# Design review: an antibody Fv against the BrnT toxin

The target was BrnT, the ribonuclease toxin of a bacterial type II toxin-antitoxin system.

Target sequence: MKNPRLSSSINLKSDRLLEIRAKSEGEPRFLLIGMISEKHWSAVVTYREERIRLISVRRSRKKEVDIYES

Starting Fv: VH: EVQLQESGAELVRPGTSVKMSCKAAGYTFTKYWMGWVKQRPGHGLEWIGDIIAGNGYTNYNEKFKGKATLTADTSSSTAYMQLSSLTSEDSALYYCARHAKLLSIALDYWGQGTLVTVSA VL: DIVMTQSPASLSASVGETVTITCRASENVYDMLTWYQQKQGKSPQLLVYNAKRLAEGVPSRFSGSGSGTQFSLKINSLQPEDFGSYYCQHSASLPLTFGTGTKLEIK

Predicted starting complex, target first:
Amino acid sequence: MKNPRLSSSINLKSDRLLEIRAKSEGEPRFLLIGMISEKHWSAVVTYREERIRLISVRRSRKKEVDIYES
Amino acid sequence: EVQLQESGAELVRPGTSVKMSCKAAGYTFTKYWMGWVKQRPGHGLEWIGDIIAGNGYTNYNEKFKGKATLTADTSSSTAYMQLSSLTSEDSALYYCARHAKLLSIALDYWGQGTLVTVSA
Amino acid sequence: DIVMTQSPASLSASVGETVTITCRASENVYDMLTWYQQKQGKSPQLLVYNAKRLAEGVPSRFSGSGSGTQFSLKINSLQPEDFGSYYCQHSASLPLTFGTGTKLEIK
């Protein structure tokens, strides 16, 4: 699944983005938490040759927002 | 510029605990994982675990569970590691090191190390 | 745990020579392989990430290669400041583990 708007807004080295390792078998996956249009979004991604591959995207859960806003 | 300043050397007795600090500057402390690494002569480098400061999420190397406790204080941008029940095997140089994001597990900036010497 | 084995354990070379250090992983680590340089008495420093990418400020005489389970670090035209220890590290799973280390000494 891809969200072109989310993909174009993600700056992996930005201080506005929080990264957590997600549970996975095989290729490592990460949960990215950030803000787009004043809303918190959480994306499950993998990294391949410095490229992001989006696996899923959803609105951030309260716990994830609490971490992001700390 | 990113800087990690660790607390000073510790000379401690077996069976006690020690708590060392790592003060971060030059970046948003709550947006990066802080890792901890043990170095002993002849044993190379061992990853102890890491912590994300905002809510204290931690990952521990199973080898160090029960030995190391990682905490962080966001108001002072300081990460801490406590080592408990010290033995001579805990005598080592301990680094804090920041995980890079895209490479969130690669350690891009390192503190100068805290030397812990456990002596009877 | 994924075991990271470096070869050689130590290496003597002269300024101007080209050397290659290898790192083997016991399991697939994809391209999630990092190289660190540690000069005597100093902290480790990030040298190469994602197997092949040079960290900022690292001279182009360094190059990383490999994927999966076999990786190499090559240093062309050694300079006096290149002597020290080199460690690989995988980040494909927890725990993160480091290679056994390679000490590069001046001949």

The site combined target strands bearing L18 to R21, F30 and Y47, neighbouring loops, and a helix near the C-terminus. Antibody residues are numbered sequentially along each chain. All structures and binding outcomes here were computed, and none was measured.

## Round 1

Heavy-chain K101R replaced a CDR-H3 lysine that lay against target L12 and hydrogen-bonded to the backbone of S14 and L17. The variant was a poorer predicted binder, so the starting design remained the incumbent. No reliable pose emerged; arginine's broader tip may have suited that backbone less well.

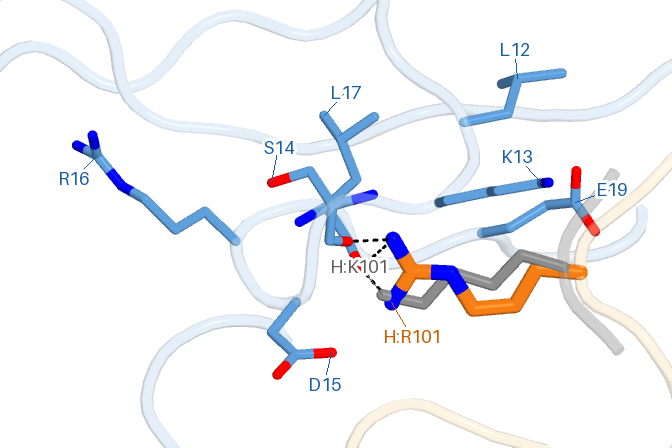
Heavy-chain K101R beside target L12 to L17 and E19, with the old side chain gray, the new one orange and target residues blue. Each close-up shows one of several predicted models, with close polar atoms joined by dashes; the description keeps to bonds found in a majority of the models.

## Round 2

Heavy-chain K31Y and G54A changed a lysine that touched target L18 and bonded to Y68's backbone, and a glycine that grazed S70. The pair was expected to reduce affinity and was dropped. The model could not place this variant with confidence, leaving the cause unresolved.

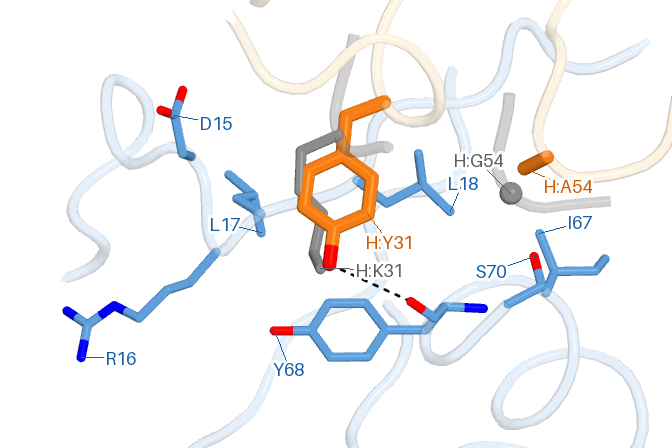
Heavy-chain K31Y and G54A near target L18, Y68 and S70.

## Round 3

Heavy-chain I105D put an acid in CDR-H3, where isoleucine had only brushed target R21 and F30. This was a far better predicted binder and became the incumbent. The aspartate formed a salt bridge with target R21 and rested against F30, while heavy-chain S104 and light-chain N50 gained contact with Y47. Pairing with the arginine probably outweighed both repulsion from nearby target E19 and the contacts lost elsewhere.

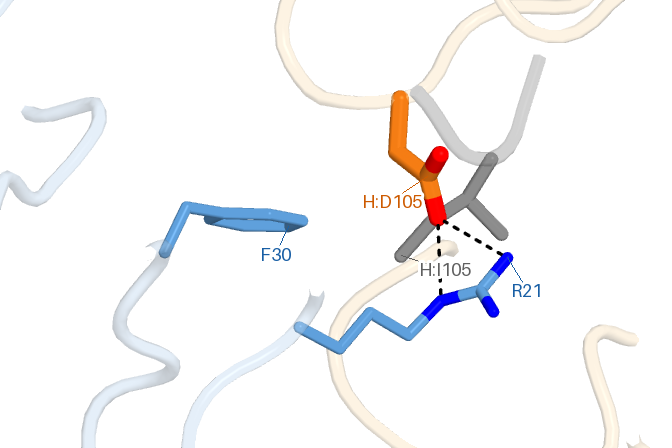
Heavy-chain I105D with target R21 and F30.

## Round 4

Heavy-chain K31W and L102Y came with light-chain Y30N and M32V. In the heavy chain, the lysine had held target Y68, and the leucine had nestled among L12, L17, L32 and I52. The light-chain pair had covered target P28 and its surroundings.

Predicted affinity was about unchanged, and the incumbent stayed. The Fv adopted a different pose, with heavy-chain W31 on target N3 and heavy-chain Y102 against Y47, E50 and R51. The result therefore said little about tolerance in the original pose.

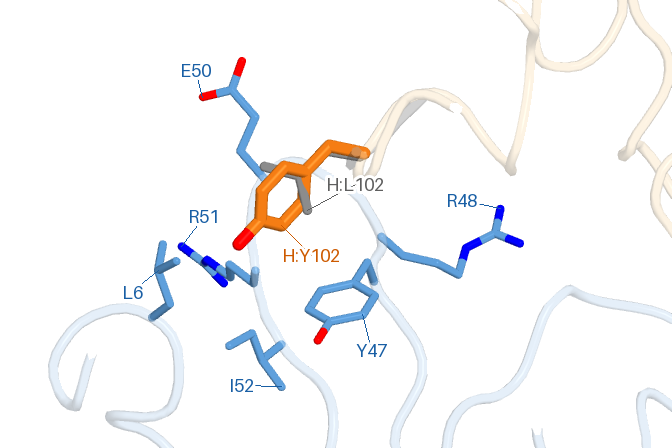
Heavy-chain L102Y near target Y47, E50 and R51, with the two designs superposed.

## Round 5

Heavy-chain D50Y and N55D were combined with light-chain D31G and M32D. Heavy-chain D50 had formed a salt bridge with target R21, and N55 had skimmed I67 and S70. Light-chain D31 had touched target R48 and E49, and M32 had rested on P28, F30 and Y47.

The set was predicted to be very harmful and was discarded. No dependable pose was found. Losing a salt bridge and putting charge against a nonpolar patch were both plausible causes.

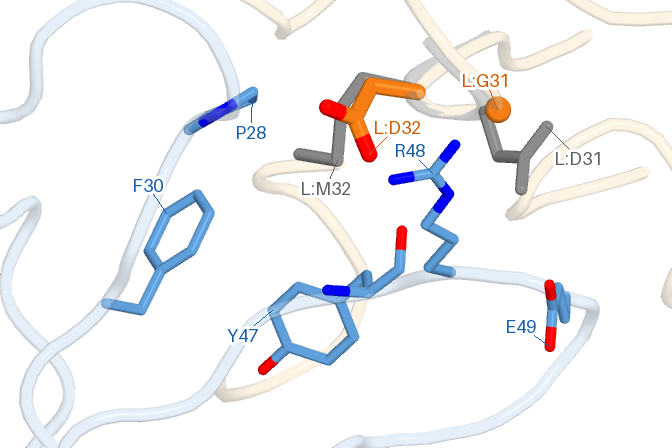
Light-chain M32D and D31G near target P28, F30 and Y47 to E49, with the designs superposed.

## Round 6

Heavy-chain Y32H, W33F and N55K accompanied light-chain D31S. The tryptophan had covered target I20 and bonded to E19's backbone, and the aspartate had met R48 and E49. The tyrosine and asparagine had made only glancing contacts.

Expected to be a stronger binder, this variant took over as incumbent. Heavy-chain F33 kept the I20 contact, the other new residues touched little, and light-chain K52 gained a salt bridge to target E50. Removing an acid near target E49 and E50 may have helped, though no substitution was isolated.

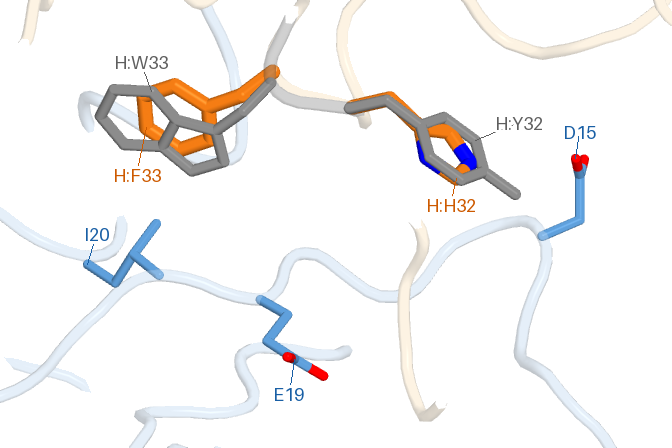
Heavy-chain W33F and Y32H with target D15, E19 and I20.

## Round 7

Heavy-chain L102V shortened the leucine that reached target L17, L32 and I52. It was expected to reduce affinity sharply and was rejected. Valine kept the backbone hydrogen bonds to target E19 and Y47, but its side chain met only L12, suggesting it was too short to fill the hydrophobic pocket.

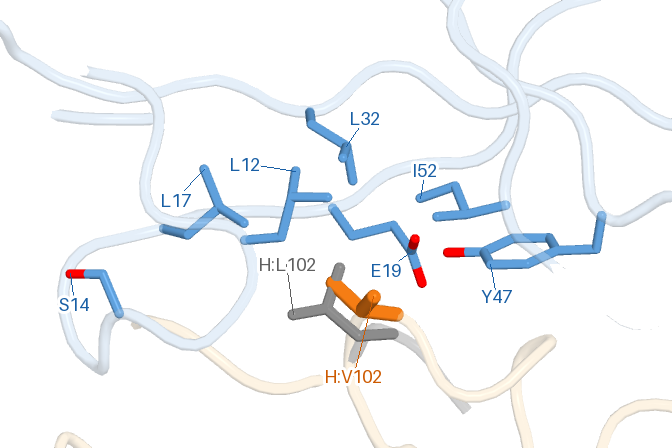
Heavy-chain L102V among target L12, L17, L32 and I52.

## Round 8

Heavy-chain L102Y enlarged the same pocket residue, while light-chain S93W replaced a serine at the fringe of target R21. The result was a much poorer predicted binder and was not kept. With no trustworthy pose, either bulky ring could have been responsible.

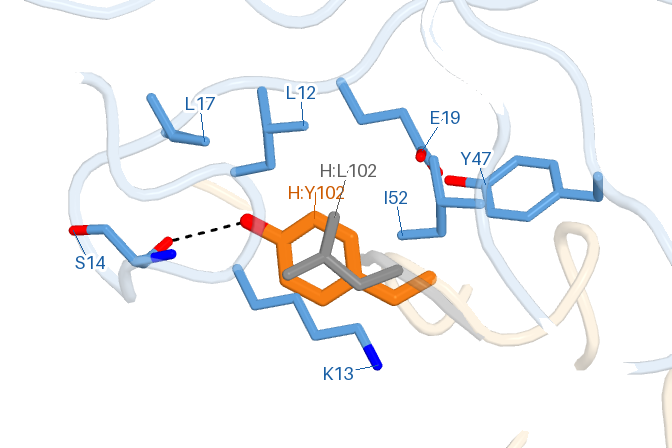
Heavy-chain L102Y near target L12, L17, Y47 and I52.

## Round 9

Heavy-chain D105L joined light-chain N50Y, S91M and A92Y. The aspartate had paired with target R21, the asparagine had touched Y47, the serine had bonded to R21 through its backbone, and the alanine had grazed R21 and P28.

This variant was expected to be a far weaker binder and was set aside. The new tyrosines reached target Y47, E50, G26 and P28, but heavy-chain L105 made no stable contact, and heavy-chain L102 lost its hold on target L17 and Y47. The missing salt bridge probably contributed.

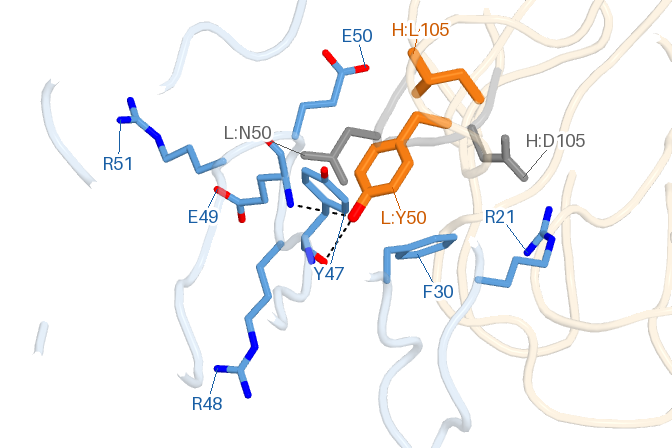
Light-chain N50Y and heavy-chain D105L near target R21, F30, Y47 and E50.

## Round 10

Heavy-chain L102Y, now alone, replaced the leucine lying against target L17, L32 and I52. The substitution was predicted to be very harmful, and leucine stayed. Tyrosine retained those contacts and added hydrogen bonds to the backbone of target L12 and S14, while heavy-chain K101 lost its packing against target L17 and light-chain N50 left Y47. The ring may have displaced its neighbours, although the contacts did not explain so large a drop.

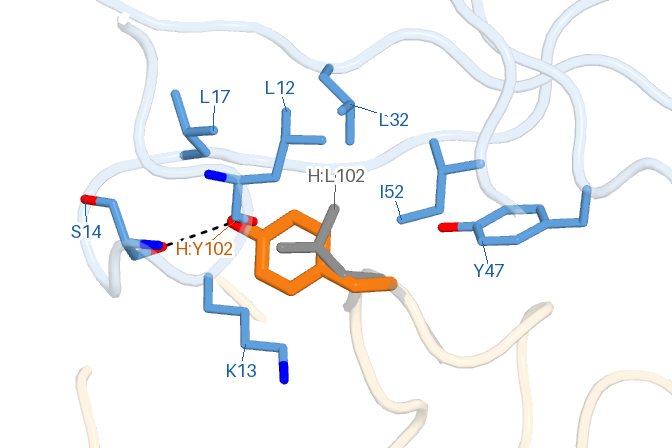
Heavy-chain L102Y among target L12, S14, L17, L32 and I52.

## Round 11

Light-chain S93F replaced the CDR-L3 serine that just reached target R21. It was predicted to be harmless but no real gain, so the incumbent stood. The ring settled on target P28, apparently too peripheral a contact to matter.

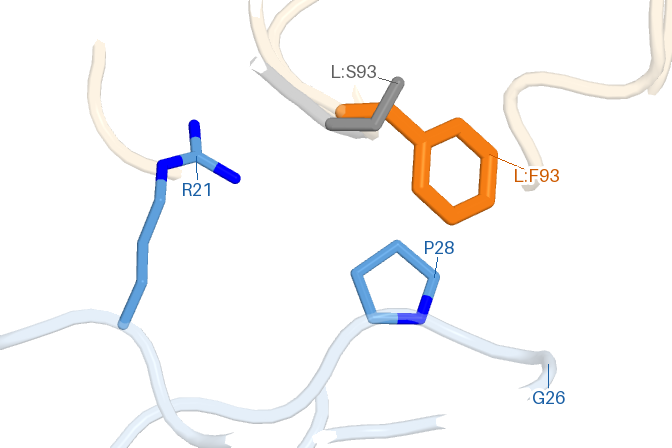
Light-chain S93F with target R21, G26 and P28.

## Round 12

Heavy-chain T28I, K101R and L102S came with light-chain R53K. The threonine had hydrogen-bonded to target D15, the lysine had bonded to the backbone of D15 and L17, the leucine had filled the pocket, and the arginine had brushed E50.

Together they were expected to reduce affinity greatly and were abandoned. The pose was uncertain, but earlier rounds made both CDR-H3 substitutions likely culprits.

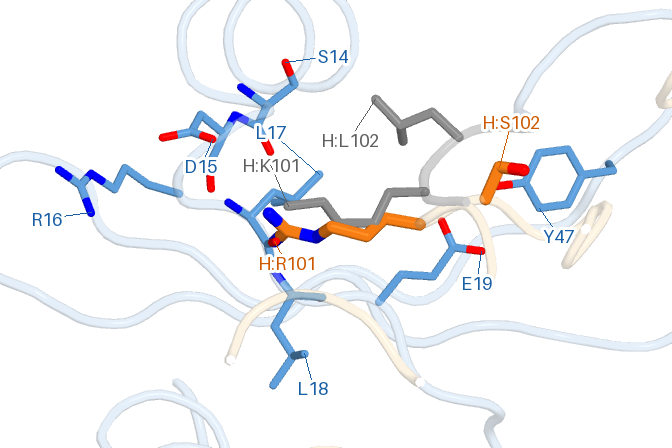
Heavy-chain L102S and K101R near target D15, L17, E19 and Y47, with the designs superposed.

## Round 13

The heavy chain received T30G, K31S, F33A and D105N. The threonine had skimmed target L18 and S70, the lysine had touched R16, L18 and Y68, the phenylalanine had covered I20, and the aspartate had paired with R21.

The variant was a poorer predicted binder and went no further. Heavy-chain S31 touched only target D15, heavy-chain A33 lost I20, and heavy-chain N105 offered R21 a neutral hydrogen bond. Any of these could have contributed.

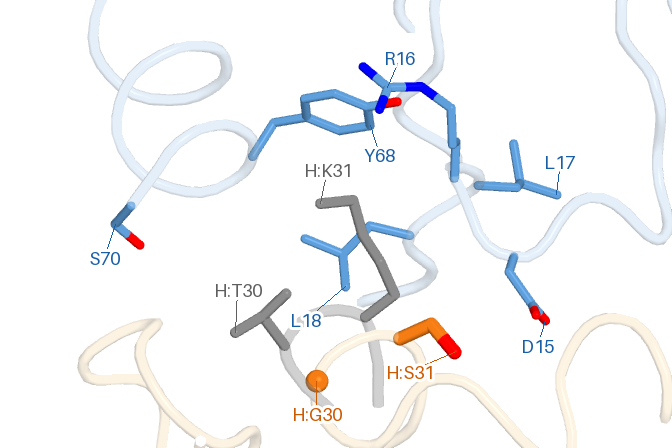
Heavy-chain K31S and T30G near target D15, L18, Y68 and S70.

## Round 14

Light-chain A92V and S93Q enlarged residues that both grazed target R21, with the alanine also skimming P28. The pair was predicted to be harmful and was dropped. Valine leaned on target P28 and glutamine found no lasting partner, which left the decline unexplained.

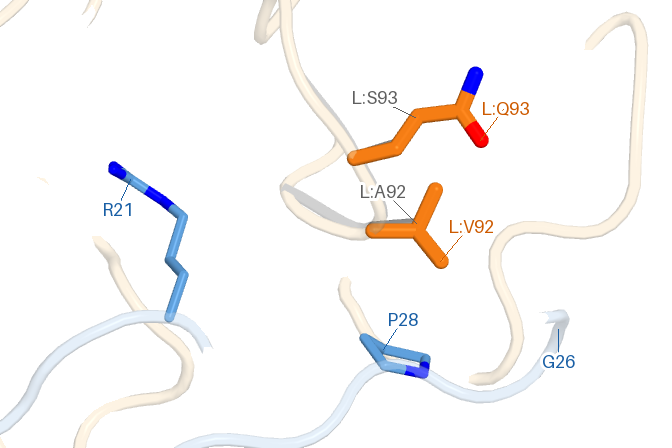
Light-chain A92V and S93Q with target R21, G26 and P28.

## Round 15

Heavy-chain D105P replaced the aspartate that paired with target R21 and touched F30. A weaker binder was expected, so aspartate was retained. Proline kept the F30 contact but not the salt bridge, and light-chain N50 and K52 lost their links to target Y47 and E50. As with isoleucine, leucine and asparagine here, the missing charge was a likely factor.

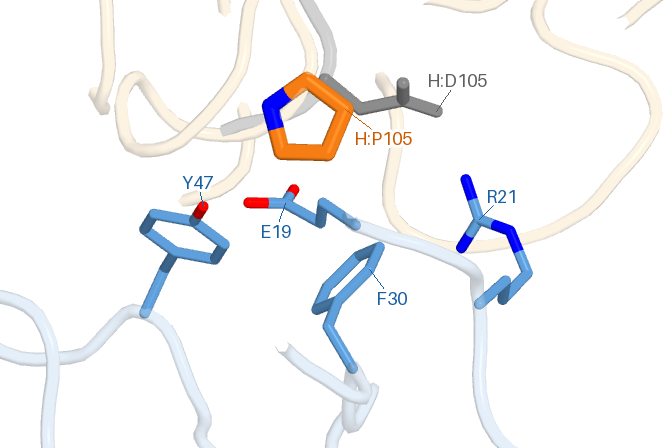
Heavy-chain D105P with target E19, R21, F30 and Y47.

## Round 16

Heavy-chain T28L and S104A removed hydroxyls from a threonine bonded to target D15 and a serine resting on Y47. The pair was expected to enhance affinity and gave the new incumbent. Leucine lay along target D15 and R16, and alanine stayed on Y47. Broader packing or a less polar surface against the ring may have helped; the two were not tested separately.

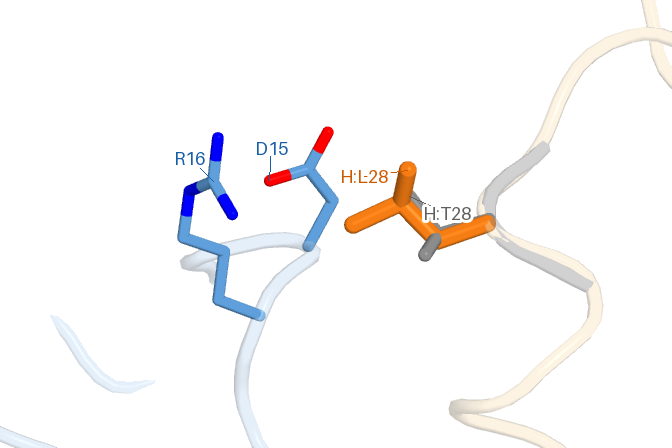
Heavy-chain T28L with target D15 and R16.

## Round 17

Light-chain K52I and R53A removed CDR-L2 charges that both touched target E50, the lysine through a salt bridge. The change was predicted to be roughly neutral and was not adopted. Isoleucine still touched E50 while alanine lost contact, suggesting that this salt bridge contributed little.

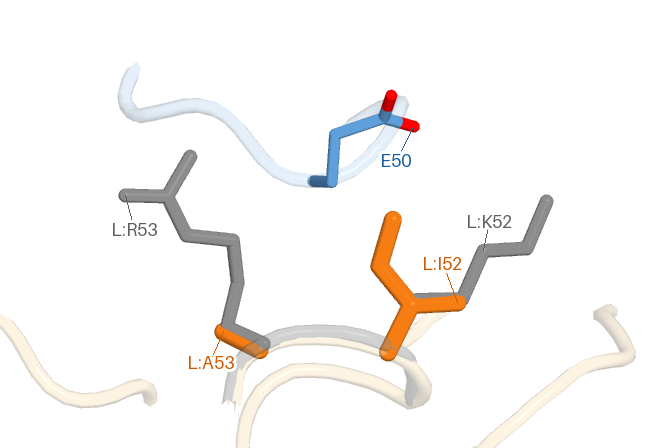
Light-chain K52I and R53A with target E50.

## Round 18

Heavy-chain A104R put a long, charged side chain where alanine had met target Y47. It was a poorer predicted binder, and the incumbent held. Arginine bonded to the backbone of target Y47 and E49, but heavy-chain L102 and light-chain M32 lost their links to Y47. Crowding seemed the likely reason.

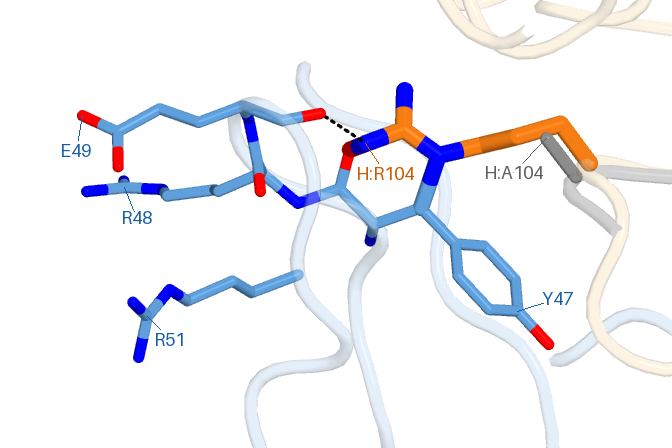
Heavy-chain A104R with target Y47, R48, E49 and R51.

## The overall best design

The round 16 design finished as a far better predicted binder than the start, with a confidently modelled interface. It carried heavy-chain T28L, Y32H, W33F, N55K, S104A and I105D, plus light-chain D31S.

Final Fv: VH: EVQLQESGAELVRPGTSVKMSCKAAGYLFTKHFMGWVKQRPGHGLEWIGDIIAGKGYTNYNEKFKGKATLTADTSSSTAYMQLSSLTSEDSALYYCARHAKLLADALDYWGQGTLVTVSA VL: DIVMTQSPASLSASVGETVTITCRASENVYSMLTWYQQKQGKSPQLLVYNAKRLAEGVPSRFSGSGSGTQFSLKINSLQPEDFGSYYCQHSASLPLTFGTGTKLEIK

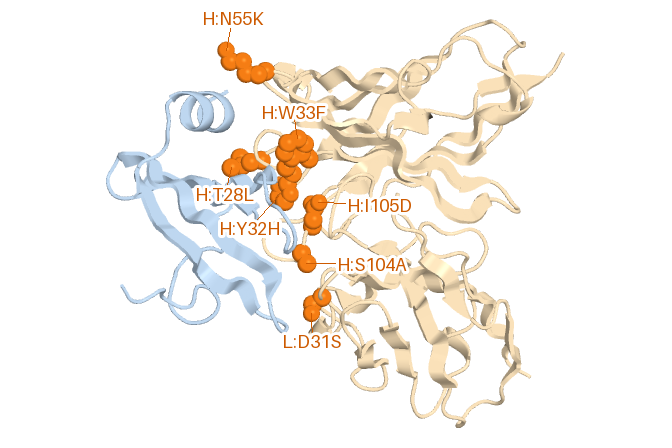
The final complex, with the target pale blue, the binder pale orange and side chains that differ from the start as orange spheres.

## What the target wanted

The predictions favored an interface centred on CDR-H3. Heavy-chain 105 did best as aspartate, paired with target R21. Heavy-chain 102 did best as leucine, filling the pocket of target L12, L17, L32 and I52. Lysine was preferred at heavy-chain 101, beside the target backbone at D15 and L17, and a small residue at heavy-chain 104, against Y47.

Less certain support came from heavy-chain L28 on target D15 and R16, heavy-chain K31 on Y68, heavy-chain F33 on I20, and light-chain M32 on P28, F30 and Y47. Charge pairing with target E50 appeared optional, and larger residues at light-chain 92 and 93 brought no predicted gain.

The predictions argued against removing the acid at heavy-chain 105, shrinking or enlarging heavy-chain 102 in this pose, and placing arginine at heavy-chain 101 or 104. Extra hydrogen bonds did not compensate when neighbouring contacts were disturbed.